Designing a nanobody against a Bradyrhizobium KTSC domain-containing protein

Target sequence: MSHAQMSQAYVIEVSDRTAGIVVSDNRGFCFFSSDRAFDGLDGGYFGSARAAERAVRALLQQRRPAS

Starting nanobody, numbered sequentially along the chain: EVQLVESGGGLVQPGGSLRLSCAASGRISGIPSMAWFRQAPGQEREFVAGIYFERNIDLYADSVRGRFTNSRDNSKNTLYLQMNSLRAEDTAVYYCAASRRTSIKHMIRPGDYDYWGQGTLVTVSS

The predicted pose of the binder on its target:
Amino acid sequence: MSHAQMSQAYVIEVSDRTAGIVVSDNRGFCFFSSDRAFDGLDGGYFGSARAAERAVRALLQQRRPAS
Amino acid sequence: EVQLVESGGGLVQPGGSLRLSCAASGRISGIPSMAWFRQAPGQEREFVAGIYFERNIDLYADSVRGRFTNSRDNSKNTLYLQMNSLRAEDTAVYYCAASRRTSIKHMIRPGDYDYWGQGTLVTVSS
Repeated sequence: MSHAQMSQAYVIEVSDRTAGIVVSDNRGFCFFSSDRAFDGLDGGYFGSARAAERAVRALLQQRRPAS
Repeated sequence: EVQLVESGGGLVQPGGSLRLSCAASGRISGIPSMAWFRQAPGQEREFVAGIYFERNIDLYADSVRGRFTNSRDNSKNTLYLQMNSLRAEDTAVYYCAASRRTSIKHMIRPGDYDYWGQGTLVTVSS
């Protein structure tokens, strides 16, 4: 198959904060955390980059700034 | 020992285009990834675009996806960044960087890069 390199990768950014990277494979989009705040999602699979972005945004909103 | 030399920066009007080059030399065999970062005055360096060589994966910051494109010339060990539809917000010093880290998760943080070029200035102004 001449299109065997079907891997897509996206930087996941929310609120101007870079959270990590998603990389597609045969099972979906795997999230790689690049910021400790999002390590809880590291290695998780999502149906799309947008789904991963939503999960990251939800986690960020749980971490309200004290000041 | 890896040496990186950027070129191609300059002054361009909004909506214009530039192509940056990063010539790599030295012990570059097996380098897992290379990337472009940029830094505007008073800002931290931020990831722009990169290539993870093992799996031939191109990666772009959300702010440049669709406007900037990585490419490479393996015969010259040169990485290119084609920058189209430039905006004032793209004004920065652009740096080429290379990492010996093997996991893709290390591609977007400046602190995970071992080798840096000296930078090339891109100014987008009317």

All structures and binding changes here are computed predictions, unconfirmed by measurement.

Q: What do the nanobody mutations Ile57 to Gln and Arg109 to Thr do to binding?

A: Predicted binding becomes much weaker. In the starting design, Ile57 in CDR2 rests against target Ser7, and Arg109 in CDR3 against target Ser34. The variant has no reliable pose, so neither mutation can be singled out.

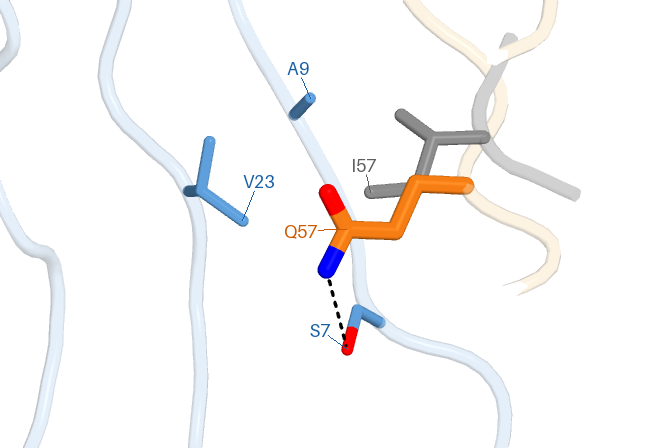
Ile57 to Gln near target Ser7, Ala9 and Val23, with the old side chain gray, the new orange and the target blue. In every panel, a dashed line is a polar contact in that particular model; the text goes by what most predictions agree on, which may be fewer bonds.

Q: Will a variant with Leu59 to Tyr and Arg109 to Lys bind worse?

A: Yes, far worse in the prediction, with no dependable placement. Leu59 in CDR2 nestles among target Ala9, Tyr10, Val11 and Ile21, a greasy patch that may not accommodate tyrosine. Lysine keeps the charge at 109 but could also contribute.

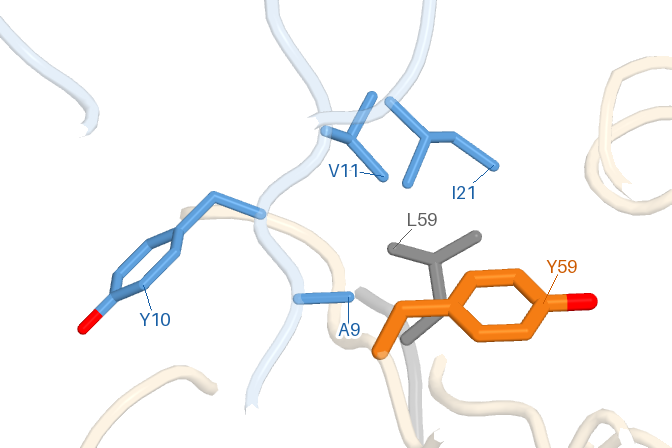
Leu59 to Tyr beside target Ala9, Tyr10, Val11 and Ile21.

Q: Are Arg55 to Lys and Ile57 to Arg likely to make the nanobody stickier?

A: No, it is predicted to be much less sticky. These CDR2 residues both meet target Ser7, Arg55 through a hydrogen bond. Putting a charge in place of isoleucine may be costly, but no clear pose emerges to check.

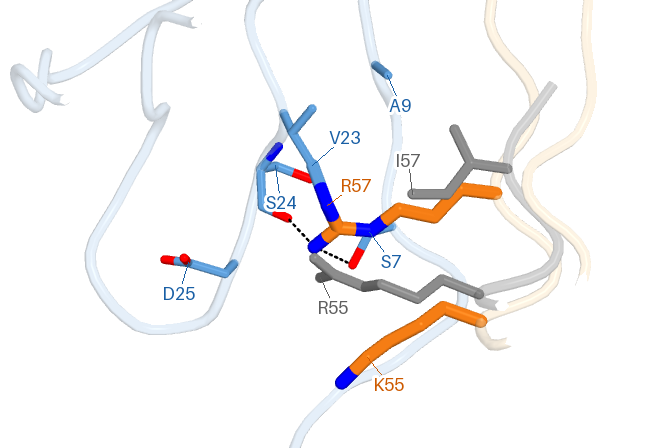
Ile57 to Arg and Arg55 to Lys near target Ser7, Val23 and Asp25.

Q: Is binding preserved, improved or reduced following Arg109 to Trp?

A: Improved, as modelled. Arginine lay against target Ser34, whereas tryptophan's broad ring packs against target Thr18. The nanobody shifts: Ile57 moves from target Ser7 to Val23, and Asn56 gains contact with target Met6 and a backbone hydrogen bond to Ser7. The benefit may come from both the ring and the repositioning. This becomes the parent sequence.

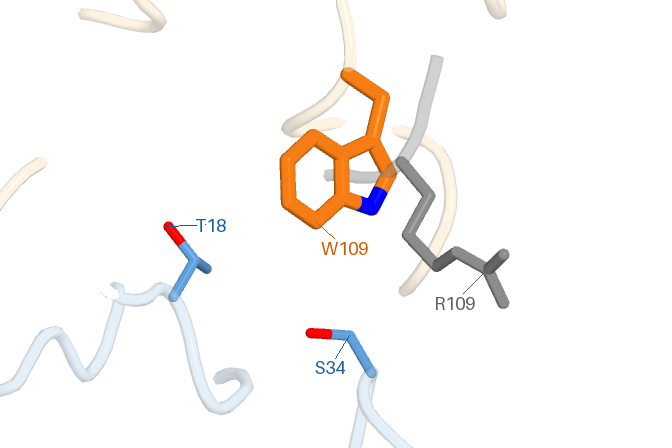
Arg109 to Trp with target Thr18 and Ser34.

Q: How do Ile57 to Val and Lys105 to Ser affect the favourability of binding?

A: Computed favourability drops sharply. Valine still reaches target Val23. In CDR3, Lys105 touched target Phe32 and Ser33 and formed a salt bridge with Asp42, while serine meets only target Ser34. A salt bridge between nanobody Asp62 and target Arg50 also disappears. These losses plausibly matter, though valine may share the blame.

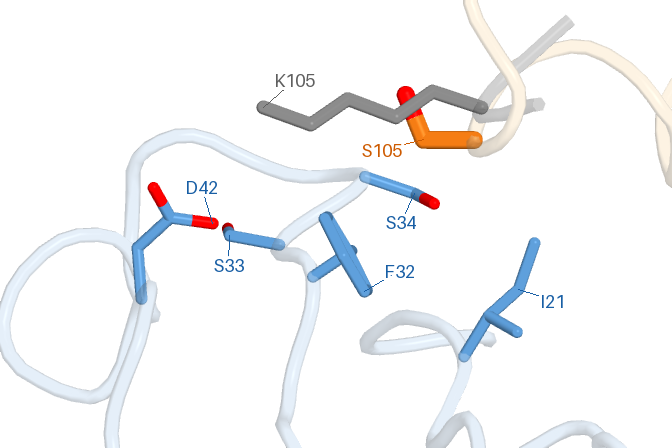
Lys105 to Ser near target Phe32, Ser33, Ser34 and Asp42.

Q: What follows from Arg55 to Tyr with Leu59 to Thr?

A: Binding is expected to weaken greatly, and the pose becomes uncertain. Arg55 has no stable target contact in the parent sequence, so suspicion falls on threonine, probably too short and polar to cover leucine's patch.

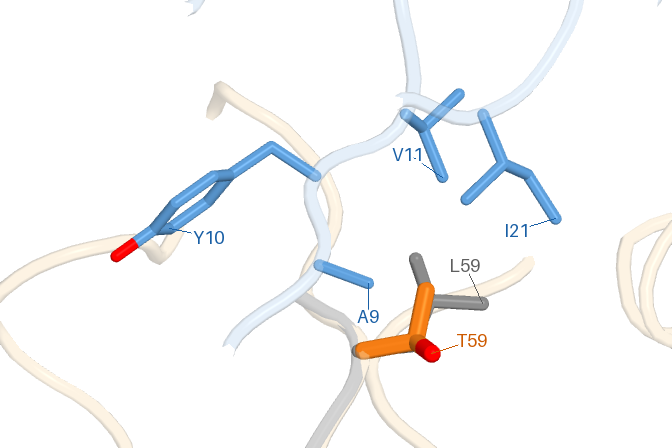
Leu59 to Thr beside target Ala9, Tyr10, Val11 and Ile21.

Q: Is the variant with Arg55 to Val and Leu59 to Tyr going to bind worse?

A: Yes, predicted binding is far worse, without a trustworthy pose. Tyr59 has now fared badly alongside two different mutations, suggesting that its polar-tipped ring suits the patch around target Val11 poorly.

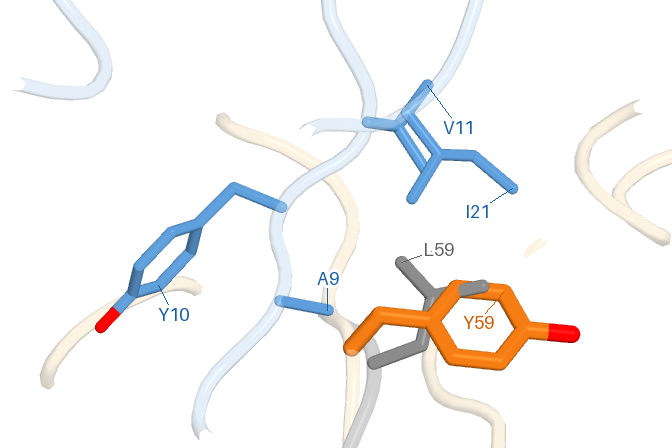
Leu59 to Tyr, overlaid on the parent's pose, with target Ala9, Tyr10, Val11 and Ile21.

Q: Is Asn56 to Thr likely to make the nanobody stickier?

A: No, less sticky by prediction. This CDR2 position keeps its backbone hydrogen bond with target Ser7 but loses contact with Met6. Threonine, branching close to the backbone, may lack asparagine's reach.

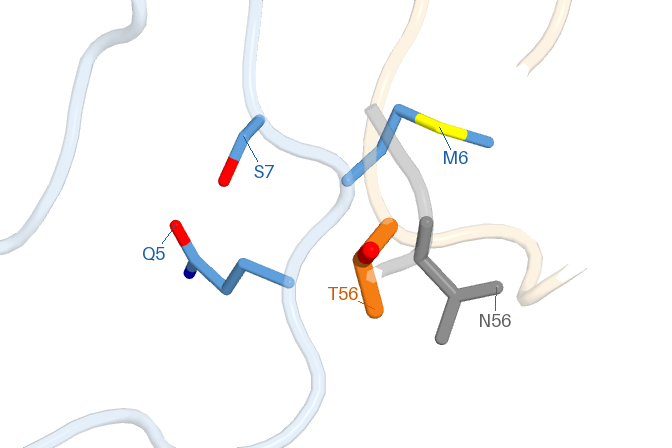
Asn56 to Thr beside target Gln5, Met6 and Ser7.

Q: Does binding hold, improve or decline after Asp58 to Thr and Trp109 to Arg?

A: It declines in the model. Asp58 in CDR2 touched target Met6 and made backbone hydrogen bonds with Ser7 and Ala9, whereas threonine only grazes Ala9. Arginine gives up target Thr18 and just brushes Ser34. Nanobody Arg55 and Ile57 return to target Ser7, so undoing the tryptophan may explain much of the loss.

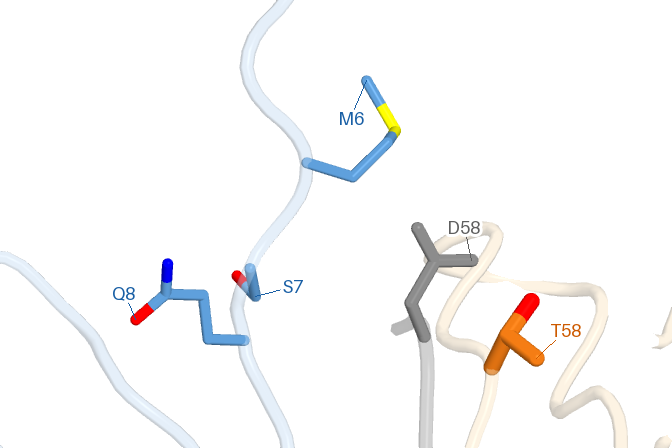
Asp58 to Thr beside target Met6, Ser7 and Gln8.

Q: How does the favourability of binding respond to Arg55 to Asp and Asp58 to Ala?

A: It is predicted to stay about the same. Position 55 still has no lasting target contact. Alanine keeps target Met6 and both backbone bonds, which need no acidic side chain, and nanobody Ile51 now touches Met6 too. The parent sequence stays.

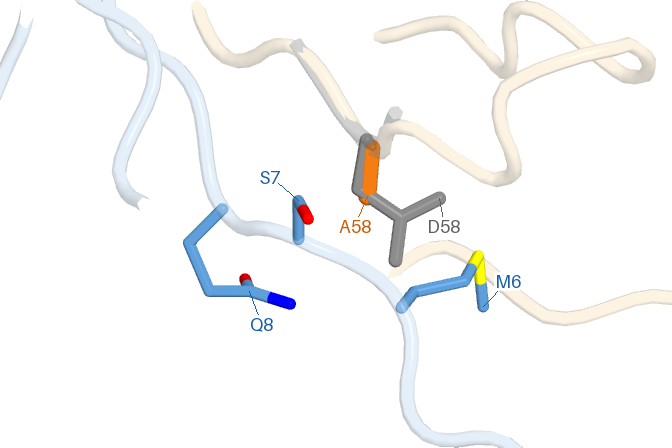
Asp58 to Ala beside target Met6, Ser7 and Gln8.

Q: What consequence do Asp58 to Ser and Lys105 to Leu have for binding?

A: Computed binding becomes stronger. Serine retains aspartate's contacts, and nanobody Ile51 again reaches target Met6. Leucine gives up the salt bridge to target Asp42 but packs against Ile21, Phe32 and Ser34. Nonpolar packing apparently can replace the charge pair, although neither mutation is tested alone. Both join the parent sequence.

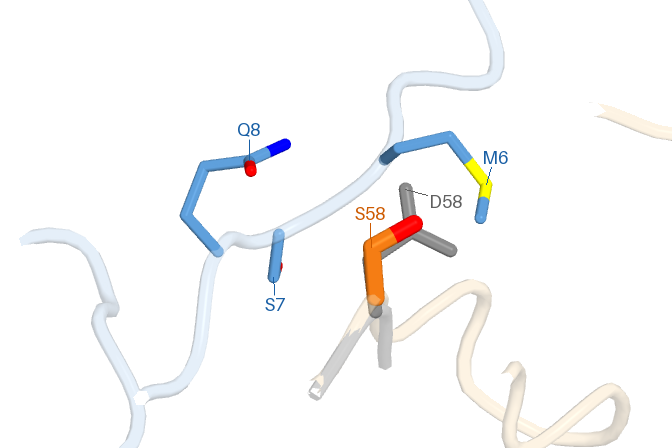
Asp58 to Ser beside target Met6, Ser7 and Gln8.

Q: Will Ser58 to His with Leu59 to Arg bind worse?

A: Yes, much worse as computed, with no convincing pose. Histidine adds bulk where the backbone pairs with target Ser7 and Ala9, and arginine brings charge to leucine's greasy patch. Either could be disruptive.

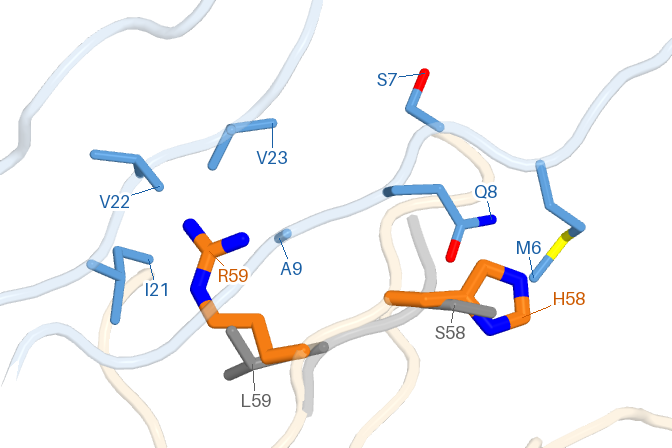
Leu59 to Arg and Ser58 to His, overlaid on the parent's pose, near target Met6, Ser7, Ala9 and Ile21.

Q: Is Leu105 to Phe likely to make the nanobody stickier?

A: No, predicted stickiness falls steeply, and the nanobody cannot be placed reliably. Leucine fits against target Ile21, Phe32 and Ser34. Phenylalanine is also nonpolar, so its larger, rigid ring is the probable obstacle.

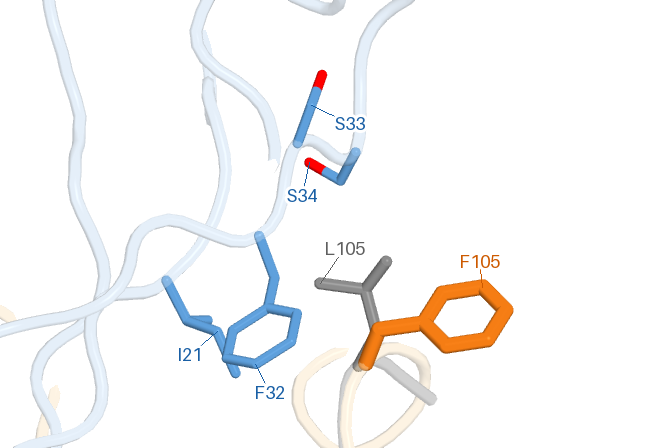
Leu105 to Phe, overlaid on the parent's pose, with target Ile21, Phe32, Ser33 and Ser34.

Q: Is binding preserved, improved or reduced following Ser58 to Ala and Arg100 to Leu?

A: Improved, according to the prediction. Alanine keeps serine's contacts with target Met6, Ser7 and Ala9, and position 100 in CDR3 has no consistent target contact before or after. The contacts do not explain the gain. Both mutations enter the parent sequence.

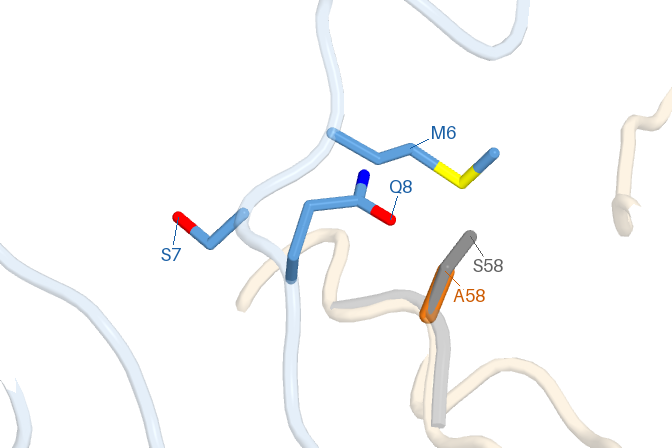
Ser58 to Ala beside target Met6, Ser7 and Gln8.

Q: How is the favourability of binding affected by Ala58 to Gly and Ile104 to Val?

A: It is essentially unaffected in the model. Glycine loses target Met6 but retains both backbone bonds, and valine in CDR3 still touches target Ile21. Trimming seems tolerated here, but the step is not carried forward.

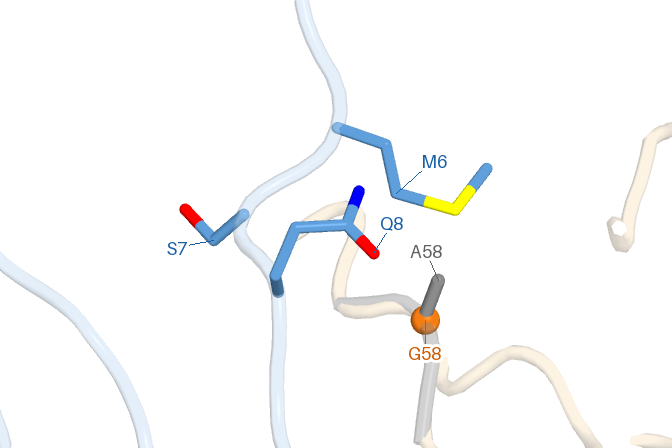
Ala58 to Gly beside target Met6, Ser7 and Gln8.

Q: What do Ile57 to Thr and Ala58 to Asn do to binding?

A: Predicted binding becomes weaker. Threonine touches target Ser7 instead of Val23. Asparagine keeps the backbone bonds, but both it and nanobody Ile51 lose target Met6, and Asn56 loses its hydrogen bond to the backbone of target Gln5. Reduced nonpolar packing is a plausible cause.

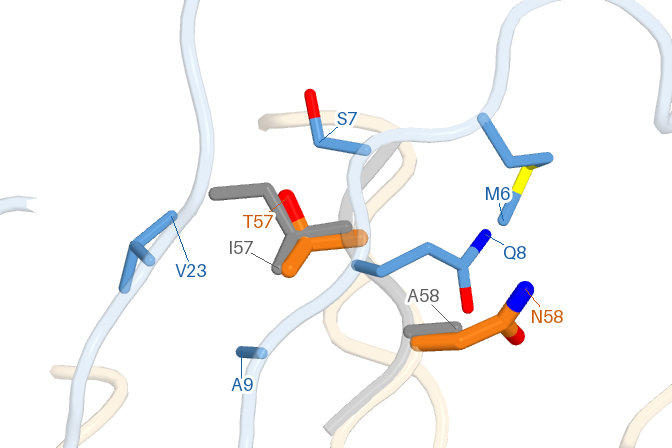
Ala58 to Asn and Ile57 to Thr near target Met6, Ser7, Ala9 and Val23.

Q: Is the Leu59 to Phe variant going to bind worse?

A: Yes, it is expected to bind far worse. Phenylalanine keeps target Ala9 and Ile21 but loses Tyr10 and Val11, and nanobody Asn56 lets go of target Gln5. Since the ring is nonpolar too, the patch seems to select for leucine's shape.

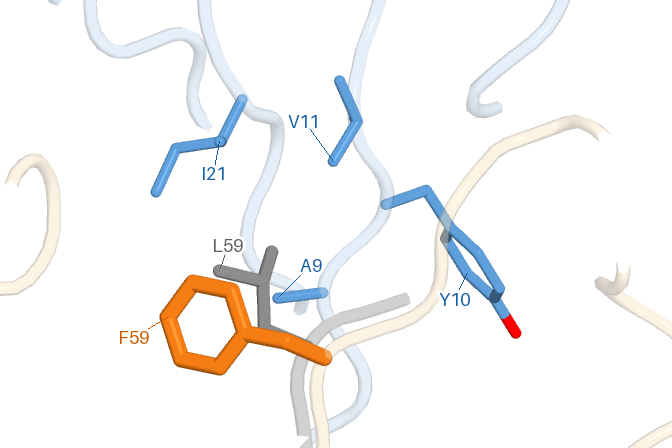
Leu59 to Phe beside target Ala9, Tyr10, Val11 and Ile21.

Q: Which design comes out best?

A: The one carrying Asp58 to Ala, Arg100 to Leu, Lys105 to Leu and Arg109 to Trp. It is predicted to bind far better than the start, with a confidently modelled interface.

Final sequence: EVQLVESGGGLVQPGGSLRLSCAASGRISGIPSMAWFRQAPGQEREFVAGIYFERNIALYADSVRGRFTNSRDNSKNTLYLQMNSLRAEDTAVYYCAASLRTSILHMIWPGDYDYWGQGTLVTVSS

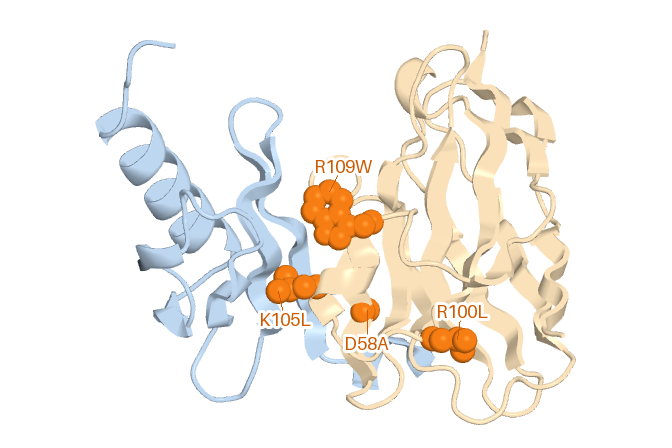
The final complex, target pale blue and nanobody pale orange, with side chains changed from the start as orange spheres.

Q: What does this target want from a binder?

A: The predictions favour backbone pairing with the target strand from Ser7 to Val11, through nanobody Asn56, Ala58 and Tyr60, supported by well-fitted nonpolar side chains. They favour Leu59 on the patch around target Val11, which framework Phe47 also touches, and Asn56 beside target Met6. Position 58 accepts alanine, serine or glycine. Ile57 on target Val23 looks worth keeping, though it was never changed alone. In CDR3, they favour isoleucine or valine at 104 and leucine at 105 against target Ile21, and tryptophan at 109 against target Thr18.

They disfavour phenylalanine at 59 or 105, threonine at 56 and a return to arginine at 109. Polar or charged replacements at 57 and 59 also fared poorly, though always alongside another mutation.